User: The target is a bacterial CoA-binding protein: MFANPNEDEIRHLLRTVKTVAVVGFSPQPDRPSHRVALALRLAGYRVIPVRPGLDEGLGEKAYASVRDLPEVPDVVDVFRAPDAVDAIVDECIARGVTRLWLQDGVINEAAAERARAAGLTVVMDRCMLRDQGLLA

The starting binder is a nanobody, numbered sequentially along its chain: QVQLQESGGGLVQAGGSLRLSCVASGRISRINIMVWFRQAPGKERKFVAAIVRSGTYYAESVKGRFTISRDNAKNTVHLQMNSLKPEDTAVYYCHSYDLDGPDDYWGKGTQVTVSS

The predicted pose of the binder on its target:
């Protein structure tokens, strides 16, 4: 049964990471994946948009997948349907990503356990922006 | 409950400058993100610049040329656009939302045309 890292571990992650790849980024400004990505940028993170078929997001080059990224991000932040998570875990393992963040409502316990077993730090069903404390 | 109105658009020669303003009516809090987007004919709306409190972020295509700023006393956000290029031609939209709220607001847009 999957359980998130404790509060101190999550806080440490948020203090340590600098580059965030947002998988499921939307160019539509009213979508959570757009709003959270922009807010993380404003908080000082380097944010890389990931979405198939998108050339640009937030005024920067977007990439089709985690495999295509020009560098290994410090964390992969996921705004995709739960059934997409298994493929994203495969990509993270192949790319050497060590931290996976599944945003609010992105719940796939089996995929989260598989990623953890492969050595990733996994946070599930939480918001990076809310936990970072920019809203406080 | 928030209404946004852009102004300051117009026709300008390449290399020129324009200053856009977005006046908000209603409550603006320090957690509101204020964003400029632009939309060229036949293209999708694209991010230009954003501000929350003192944090700013710019699209790569405008870095060093555009400056976003906020005057909270007047509930106004500005976009200073220098060294304008024909590819900056677009309708510029002001956008605002609270970080933890579901609502967002759009202005009607202001046309910027940069002639070569």
């Amino acid at each position: 049964m999957f359980a998130n890292p404790n509060e101190d571990e999550i806080r440490h992650l948020l203090r340590t990471v600098k580059t965030v790849a947002v998988v499921g980024f939307s160019p539509q400004p009213d979508r959570p994946s757009h709003r959270v990505a922009l807010a993380l940028r404003l908080a000082g993170y380097r944010v890389i948009p990931v979405r198939p078929g998108l050339d640009e997001g937030l005024g920067e080059k977007a990439y089709a997948s985690v495999r295509d990224l020009p560098e290994v991000p410090d964390v992969v932040d996921v705004f995709r349907a739960p059934d997409a998570v298994d493929a994203i875990v495969d990509e993270c393992i192949a790319r050497g990503v060590t931290r996976l963040w599944l945003q609010d409502g992105v719940i796939n316990e089996a995929a989260a356990e598989r990623a953890r077993a492969a050595g990733l730090t996994v946070v599930m069903d939480r918001c990076m922006l809310r936990d970072q404390g920019l809203l406080a | 409950q928030v209404q946004l109105q852009e102004s300051g658009g117009g026709l300008v020669q390449a290399g020129g400058s324009l200053r856009l303003s977005c006046v908000a009516s209603g409550r603006i809090s320090r957690i509101n993100i204020m964003v400029w987007f632009r939309q060229a004919p036949g293209k999708e709306r694209k991010f230009v610049a954003a501000i929350v409190r003192s944090g700013t972020y710019y699209a790569e295509s405008v870095k060093g040329r555009f400056t976003i700023s906020r005057d909270n006393a007047k509930n106004t956000v500005h976009l200073q656009m220098n060294s304008l290029k024909p590819e900056d031609t677009a309708v510029y939209y002001c956008h605002s939302y609270d970080l933890d709220g579901p609502d967002d607001y759009w202005g009607k847009g202001t046309q910027v045309t940069v002639s070569s």

Advisor: Every structure and binding outcome discussed here is a computational prediction rather than a measurement.

User: What does I31H do in the binder's CDR1?

Advisor: Predicted affinity increases, so this mutant becomes the baseline. Histidine, like isoleucine, only grazes the target's Leu135. Elsewhere, binder Leu99 gains packing against target Leu129, while binder Gly101 loses a backbone hydrogen bond to target Arg35. Any benefit may therefore be indirect.

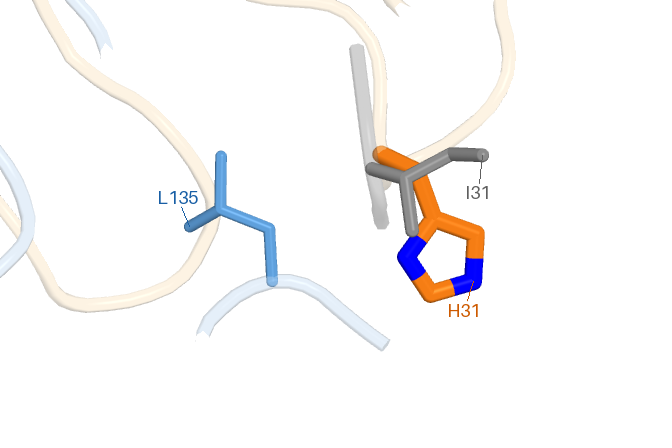
I31H near target Leu135, with the old side chain gray, the new one orange and target residues blue. Throughout, dashed lines are the polar contacts of just the one model drawn; some don't hold up in repeat predictions, and the text doesn't count them.

User: How about H31Y, A50L, L99Y and D104E together?

Advisor: This mutant is expected to be a much weaker binder, and it has no reliable pose. In the baseline, Ala50 in CDR2 sits against target Leu38 and Leu42, while in CDR3 Leu99 meets target Ala39, Leu129 and Leu135, and Asp104 forms a salt bridge with target Arg35. All four replacements are larger, so crowding is plausible, but no single change can be blamed.

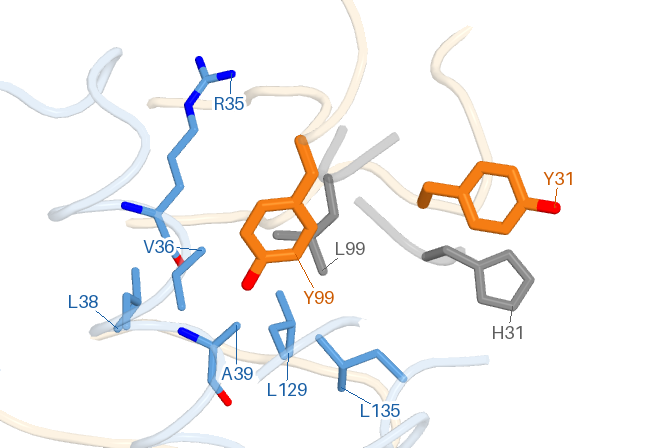
L99Y and H31Y laid onto the baseline pose, near target Arg35, Ala39, Leu129 and Leu135.

User: And Y97H, in CDR3?

Advisor: The predicted effect is negative. Tyr97 packs against target Arg35 and Leu38. Histidine stays on Arg35 and hydrogen-bonds to it, but leaves Leu38. Binder Gly101 regains its bond to Arg35, while the Asp104 salt bridge and Leu99's contact with target Leu129 disappear. The new hydrogen bonds apparently do not repay these losses.

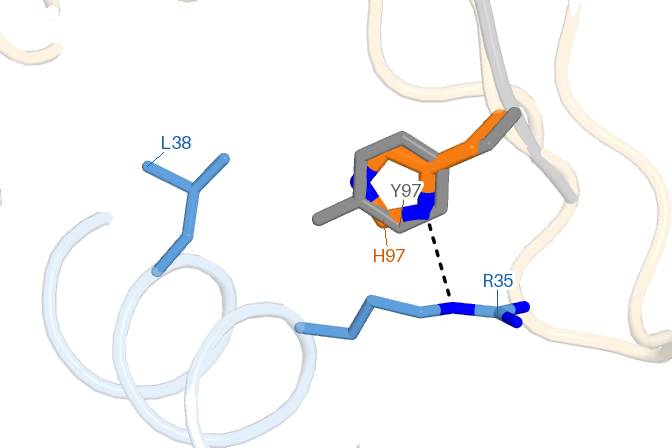
Y97H beside target Arg35 and Leu38.

User: What happens with Y57W, Y97R, L99F and D104L?

Advisor: Predicted affinity decreases sharply, and the model finds no dependable pose. Tryptophan removes the hydroxyl of Tyr57, a CDR2 residue that hydrogen-bonds to target Arg41, Glu60 and the Leu58 backbone. Arg97 would put a positive charge near target Arg35, and Leu104 cannot form the salt bridge. Any of these could contribute.

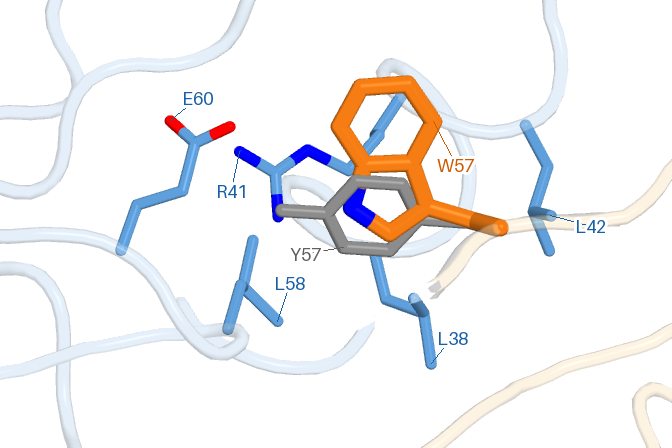
Y57W among target Leu38, Arg41, Leu42, Leu58 and Glu60.

User: What about A59I, in CDR2?

Advisor: It is predicted to be strongly deleterious, leaving no trustworthy pose. Binder Ala59 rests on target Gly59. Glycine has no side chain, so the alanine lies against the target's backbone, where there is probably little room for a branched isoleucine.

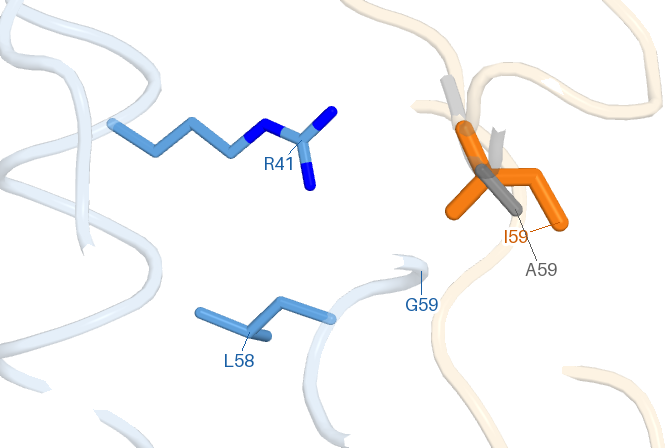
A59I near target Arg41, Leu58 and Gly59.

User: How does G55W, also in CDR2, fare?

Advisor: A much weaker binder is expected, again with no settled pose. Binder Gly55 only brushes target Leu42. The bulky indole may not fit there, or the loop may miss glycine's flexibility; the contacts cannot tell these apart.

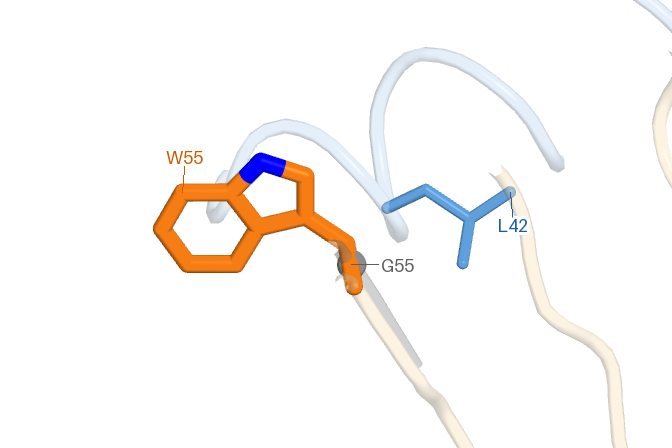
G55W laid onto the baseline pose, beside target Leu42.

User: Suppose we combine A50M, G55A, Y97F and L99Y.

Advisor: Predicted affinity decreases, and the binder docks differently. Met50 trades target Leu38 for Ala39 and Ala43 while keeping Leu42, and Ala55 meets target Gly133. Phe97 retains only target Arg35, and Tyr99 lies against target Val36, Cys127, Leu129 and Arg130. With the whole pose shifted, this says little about any one change.

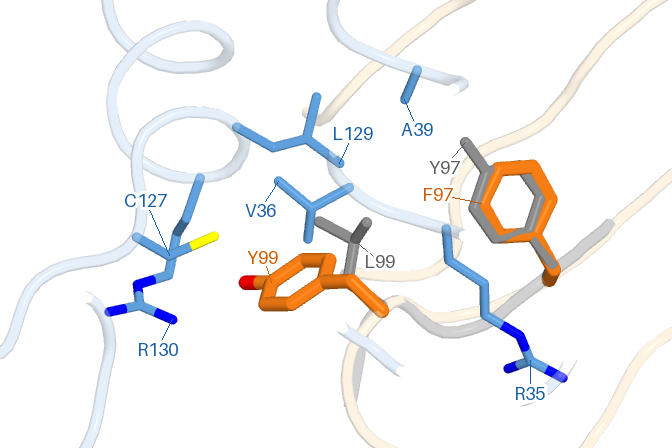
L99Y and Y97F near target Arg35, Val36, Cys127 and Leu129, with the old binder laid onto the new pose.

User: And R53Y, G55Y, Y57W and G101K?

Advisor: The predicted effect is strongly negative, also in an altered pose. In CDR2, Arg53's hydrogen bond to the target's Ala136 backbone gives way to Tyr53 packing on target Leu129 and Gly133. Tyr55 reaches target Leu42, Ala43 and Gln132, and Trp57 covers target Leu38, Ala39 and Leu42. Binder residue 101 has no lasting contact before or after. The added aromatic packing seems a poor exchange for Tyr57's hydrogen bonds.

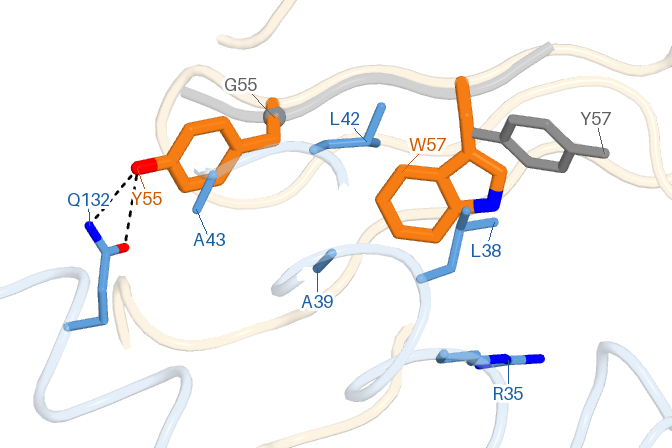
Y57W and G55Y near target Leu38, Leu42 and Gln132, with the old binder laid onto the new pose.

User: What do I33M, V35L, T56N and D98Y do together?

Advisor: They are predicted to be highly deleterious, and no convincing pose emerges. Ile33 in CDR1 packs on target Ala39 and Leu42, whereas binder Val35, Thr56 and Asp98 only skim target Leu38, Leu42 and Arg35, respectively. Such light contacts do not explain the loss, though the changes might disturb the binder's own loops.

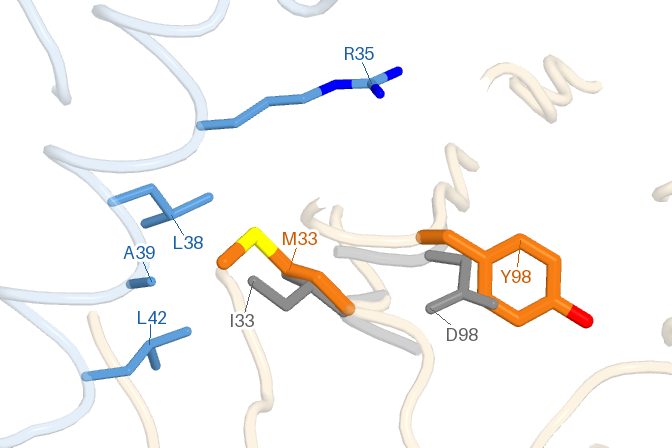
I33M and D98Y laid onto the baseline pose, near target Arg35, Leu38, Ala39 and Leu42.

User: How about Y97I?

Advisor: This mutant is expected to be a weaker binder. Isoleucine keeps target Arg35 but, like histidine, loses Leu38, although the backbones of binder Asp98 and Gly101 gain hydrogen bonds to Arg35. A six-membered aromatic ring may span the two target side chains better.

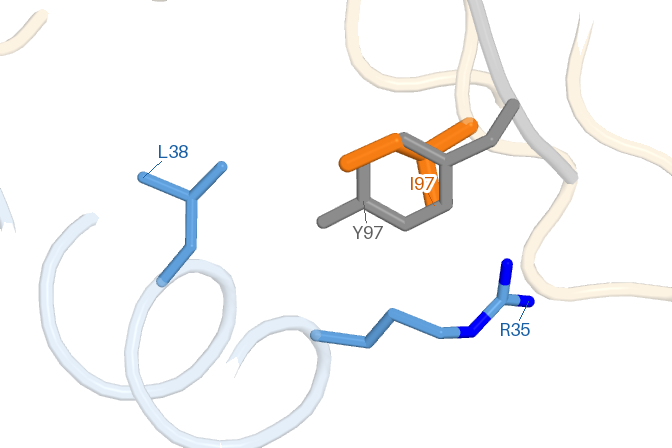
Y97I beside target Arg35 and Leu38.

User: And Y57H?

Advisor: Predicted affinity increases greatly, making this the baseline. Histidine keeps tyrosine's hydrogen bonds to target Arg41 and the Leu58 backbone, and still packs on Arg41. It stops packing on Leu58, and now lies against target Glu60 instead of hydrogen-bonding to it. A compact polar ring may fit this charged spot more comfortably, though the contacts alone do not explain so large a gain.

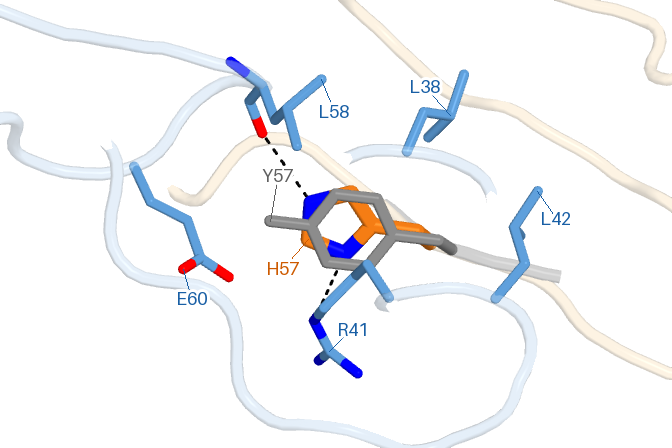
Y57H among target Arg41, Leu58 and Glu60.

User: What follows from H57D, H95L, L99I and D100A?

Advisor: The predicted effect is negative and large. Asp57 forms a salt bridge with target Arg41 and packs on Leu42, but loses the target's Leu58 backbone and Glu60. In CDR3, Ile99 keeps only Leu135 of leucine's target partners, and the faint contacts of binder residues 95 and 100 dwindle. Binder Ala59 also leaves target Gly59. A new salt bridge is evidently not enough to offset the rest.

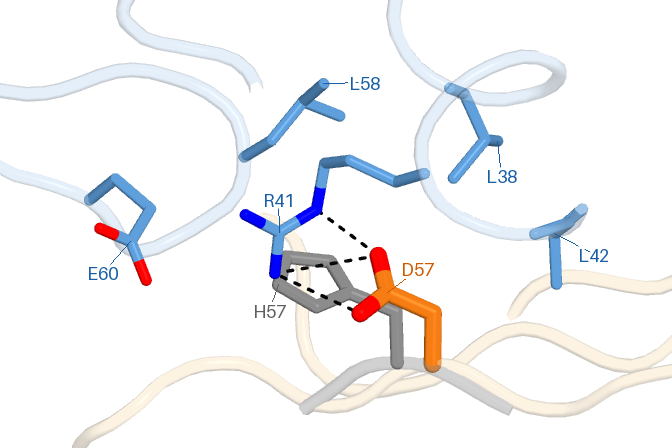
H57D among target Arg41, Leu42, Leu58 and Glu60.

User: What about H57Q alone?

Advisor: It is predicted to be deleterious. Glutamine hydrogen-bonds to target Arg41, including its backbone, and packs on Arg41 and Leu42. It gives up histidine's bond to the Leu58 backbone and contact with target Glu60, which suggests that linking Arg41 to that loop matters more than holding Arg41 alone.

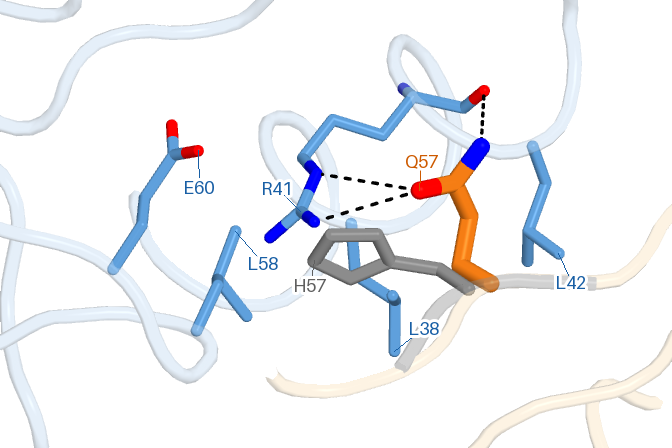
H57Q among target Arg41, Leu42, Leu58 and Glu60.

User: How does A59T fare?

Advisor: A far weaker binder is expected. Threonine makes only glancing contact with target Gly59, where alanine packs against it, and binder Leu99 loses target Leu135. Threonine and isoleucine both branch next to the backbone, a shape this close approach seems not to accommodate.

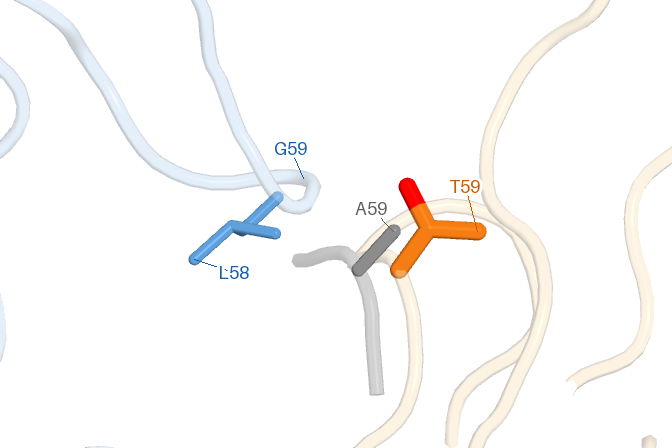
A59T beside target Leu58 and Gly59.

User: And L99F by itself?

Advisor: The change is predicted to be neutral, so the baseline keeps leucine. Phenylalanine holds on to target Leu129 and exchanges Ala39 and Leu135 for Arg35, Val36 and Cys127. This largely hydrophobic patch appears to accept either shape.

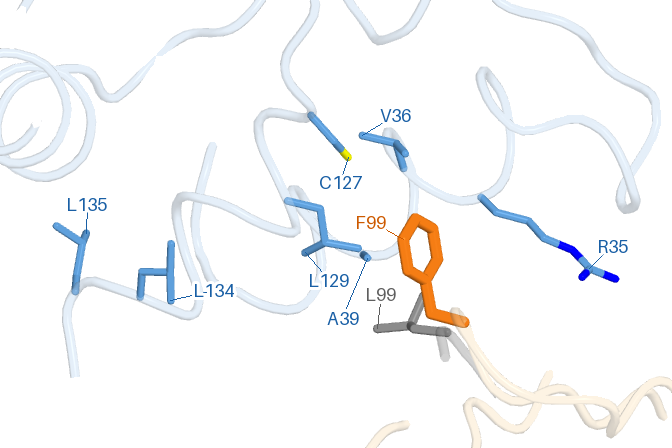
L99F near target Val36, Ala39, Cys127, Leu129 and Leu135.

User: What does Y97F do by itself?

Advisor: The predicted effect is positive, and the change joins the baseline. Since Y57H came in, Tyr97 packs only on target Arg35, whereas phenylalanine reaches both Arg35 and Leu38. Dropping the hydroxyl probably lets the ring settle against the nonpolar leucine. Its earlier appearance, among other changes, concealed this benefit.

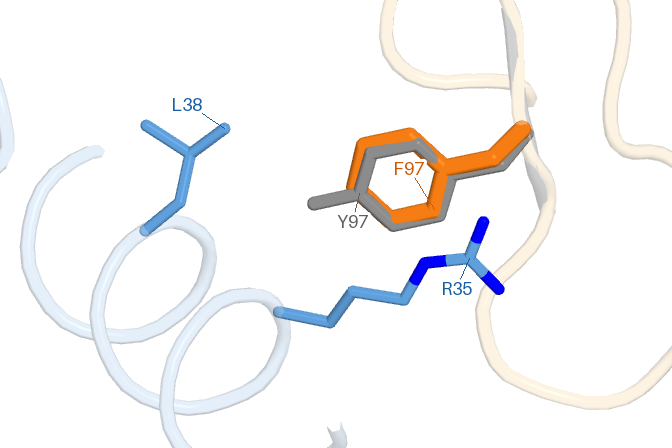
Y97F beside target Arg35 and Leu38.

User: How about I33V, V52L, G55K and D103K?

Advisor: This mutant is expected to be a stronger binder, and all four changes enter the baseline. Val33 keeps target Leu42 but leaves Ala39. In CDR2, Leu52 moves from target Leu42 to Leu134, and Lys55 packs on Leu42, presumably through its hydrocarbon stem. Lys103 in CDR3 just grazes target Arg35, where aspartate has no lasting contact.

Binder Arg30 and His31 gain hydrogen bonds to the backbone of target Ala136 and Leu135, respectively, and His31 now packs on Leu135. Binder Ala50 loses target Leu42, Leu99 loses Ala39, and the Asp104 salt bridge goes. A better hold on the target's C-terminal tail may explain the gain, but no single change can be credited.

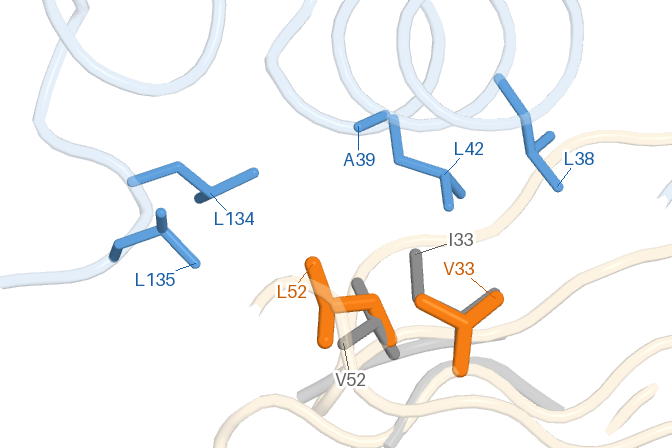
I33V and V52L near target Ala39, Leu42, Leu134 and Leu135.

User: And A50P, A59G, F97Y and D98S?

Advisor: Predicted affinity decreases steeply. Pro50 adds target Leu42 to its Leu38 contact, Tyr97 keeps phenylalanine's partners, and Ser98 drifts from target Arg35. Without the methyl group, binder residue 59 scarcely meets target Gly59. His57 loses its bond to the target's Leu58 backbone and swaps packing on Glu60 for a hydrogen bond, while binder Arg53 loses its bond to the target's Leu134 backbone. The Asp104 salt bridge returns, but apparently cannot compensate for a loosened CDR2.

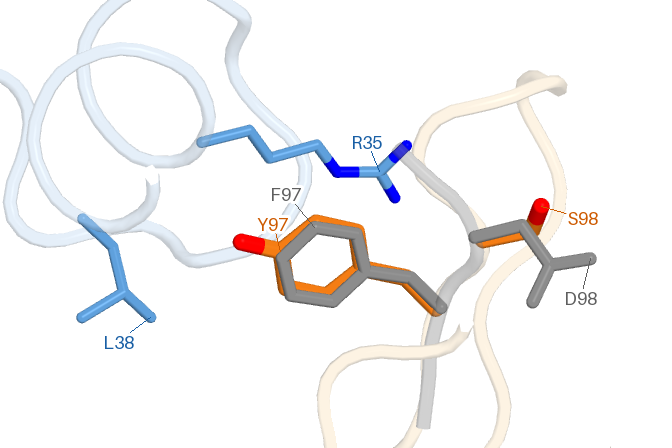
F97Y and D98S beside target Arg35 and Leu38.

User: Which design comes out best, and what does this target want?

Advisor: The best carries I31H, I33V, V52L, G55K, Y57H, Y97F and D103K. It is expected to be a much stronger binder than the start, and its interface is predicted with confidence.

Its sequence is: QVQLQESGGGLVQAGGSLRLSCVASGRISRHNVMVWFRQAPGKERKFVAAILRSKTHYAESVKGRFTISRDNAKNTVHLQMNSLKPEDTAVYYCHSFDLDGPKDYWGKGTQVTVSS

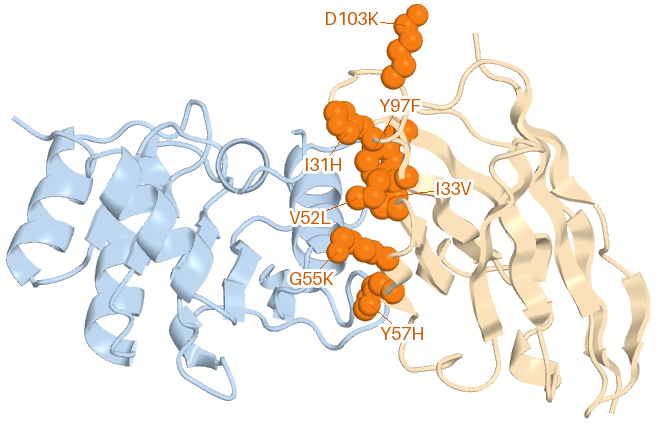
The final complex, with the target pale blue, the binder pale orange and the side chains that differ from the start as orange spheres.

The predictions favor nonpolar packing on the target's helix bearing Arg35, Leu38 and Leu42, with hydrogen bonds to the backbone on either side. The clearest preferences in the binder are histidine at 57, linking target Arg41 to the Leu58 loop; alanine at 59, against target Gly59; and phenylalanine at 97, across target Arg35 and Leu38. Position 99 accepts leucine or phenylalanine.

At the target's tail, binder Arg30, His31 and Arg53 bond to the backbone while Leu52 and Leu99 supply hydrophobic packing. Binder Val33, Ala50 and Lys55 cover the helix's leucines. Framework Phe37 and Trp106 rest on target Pro29, and Phe47 on target Leu38 and Leu58, though these framework positions are never varied.

The predictions argue against branched side chains at binder position 59, tryptophan at 55, glutamine at 57, histidine or isoleucine at 97, and adding several bulky residues at once. They also suggest that an extra hydrogen bond or salt bridge is a poor trade when it costs the fit against the target's Leu38 or its Leu58 loop.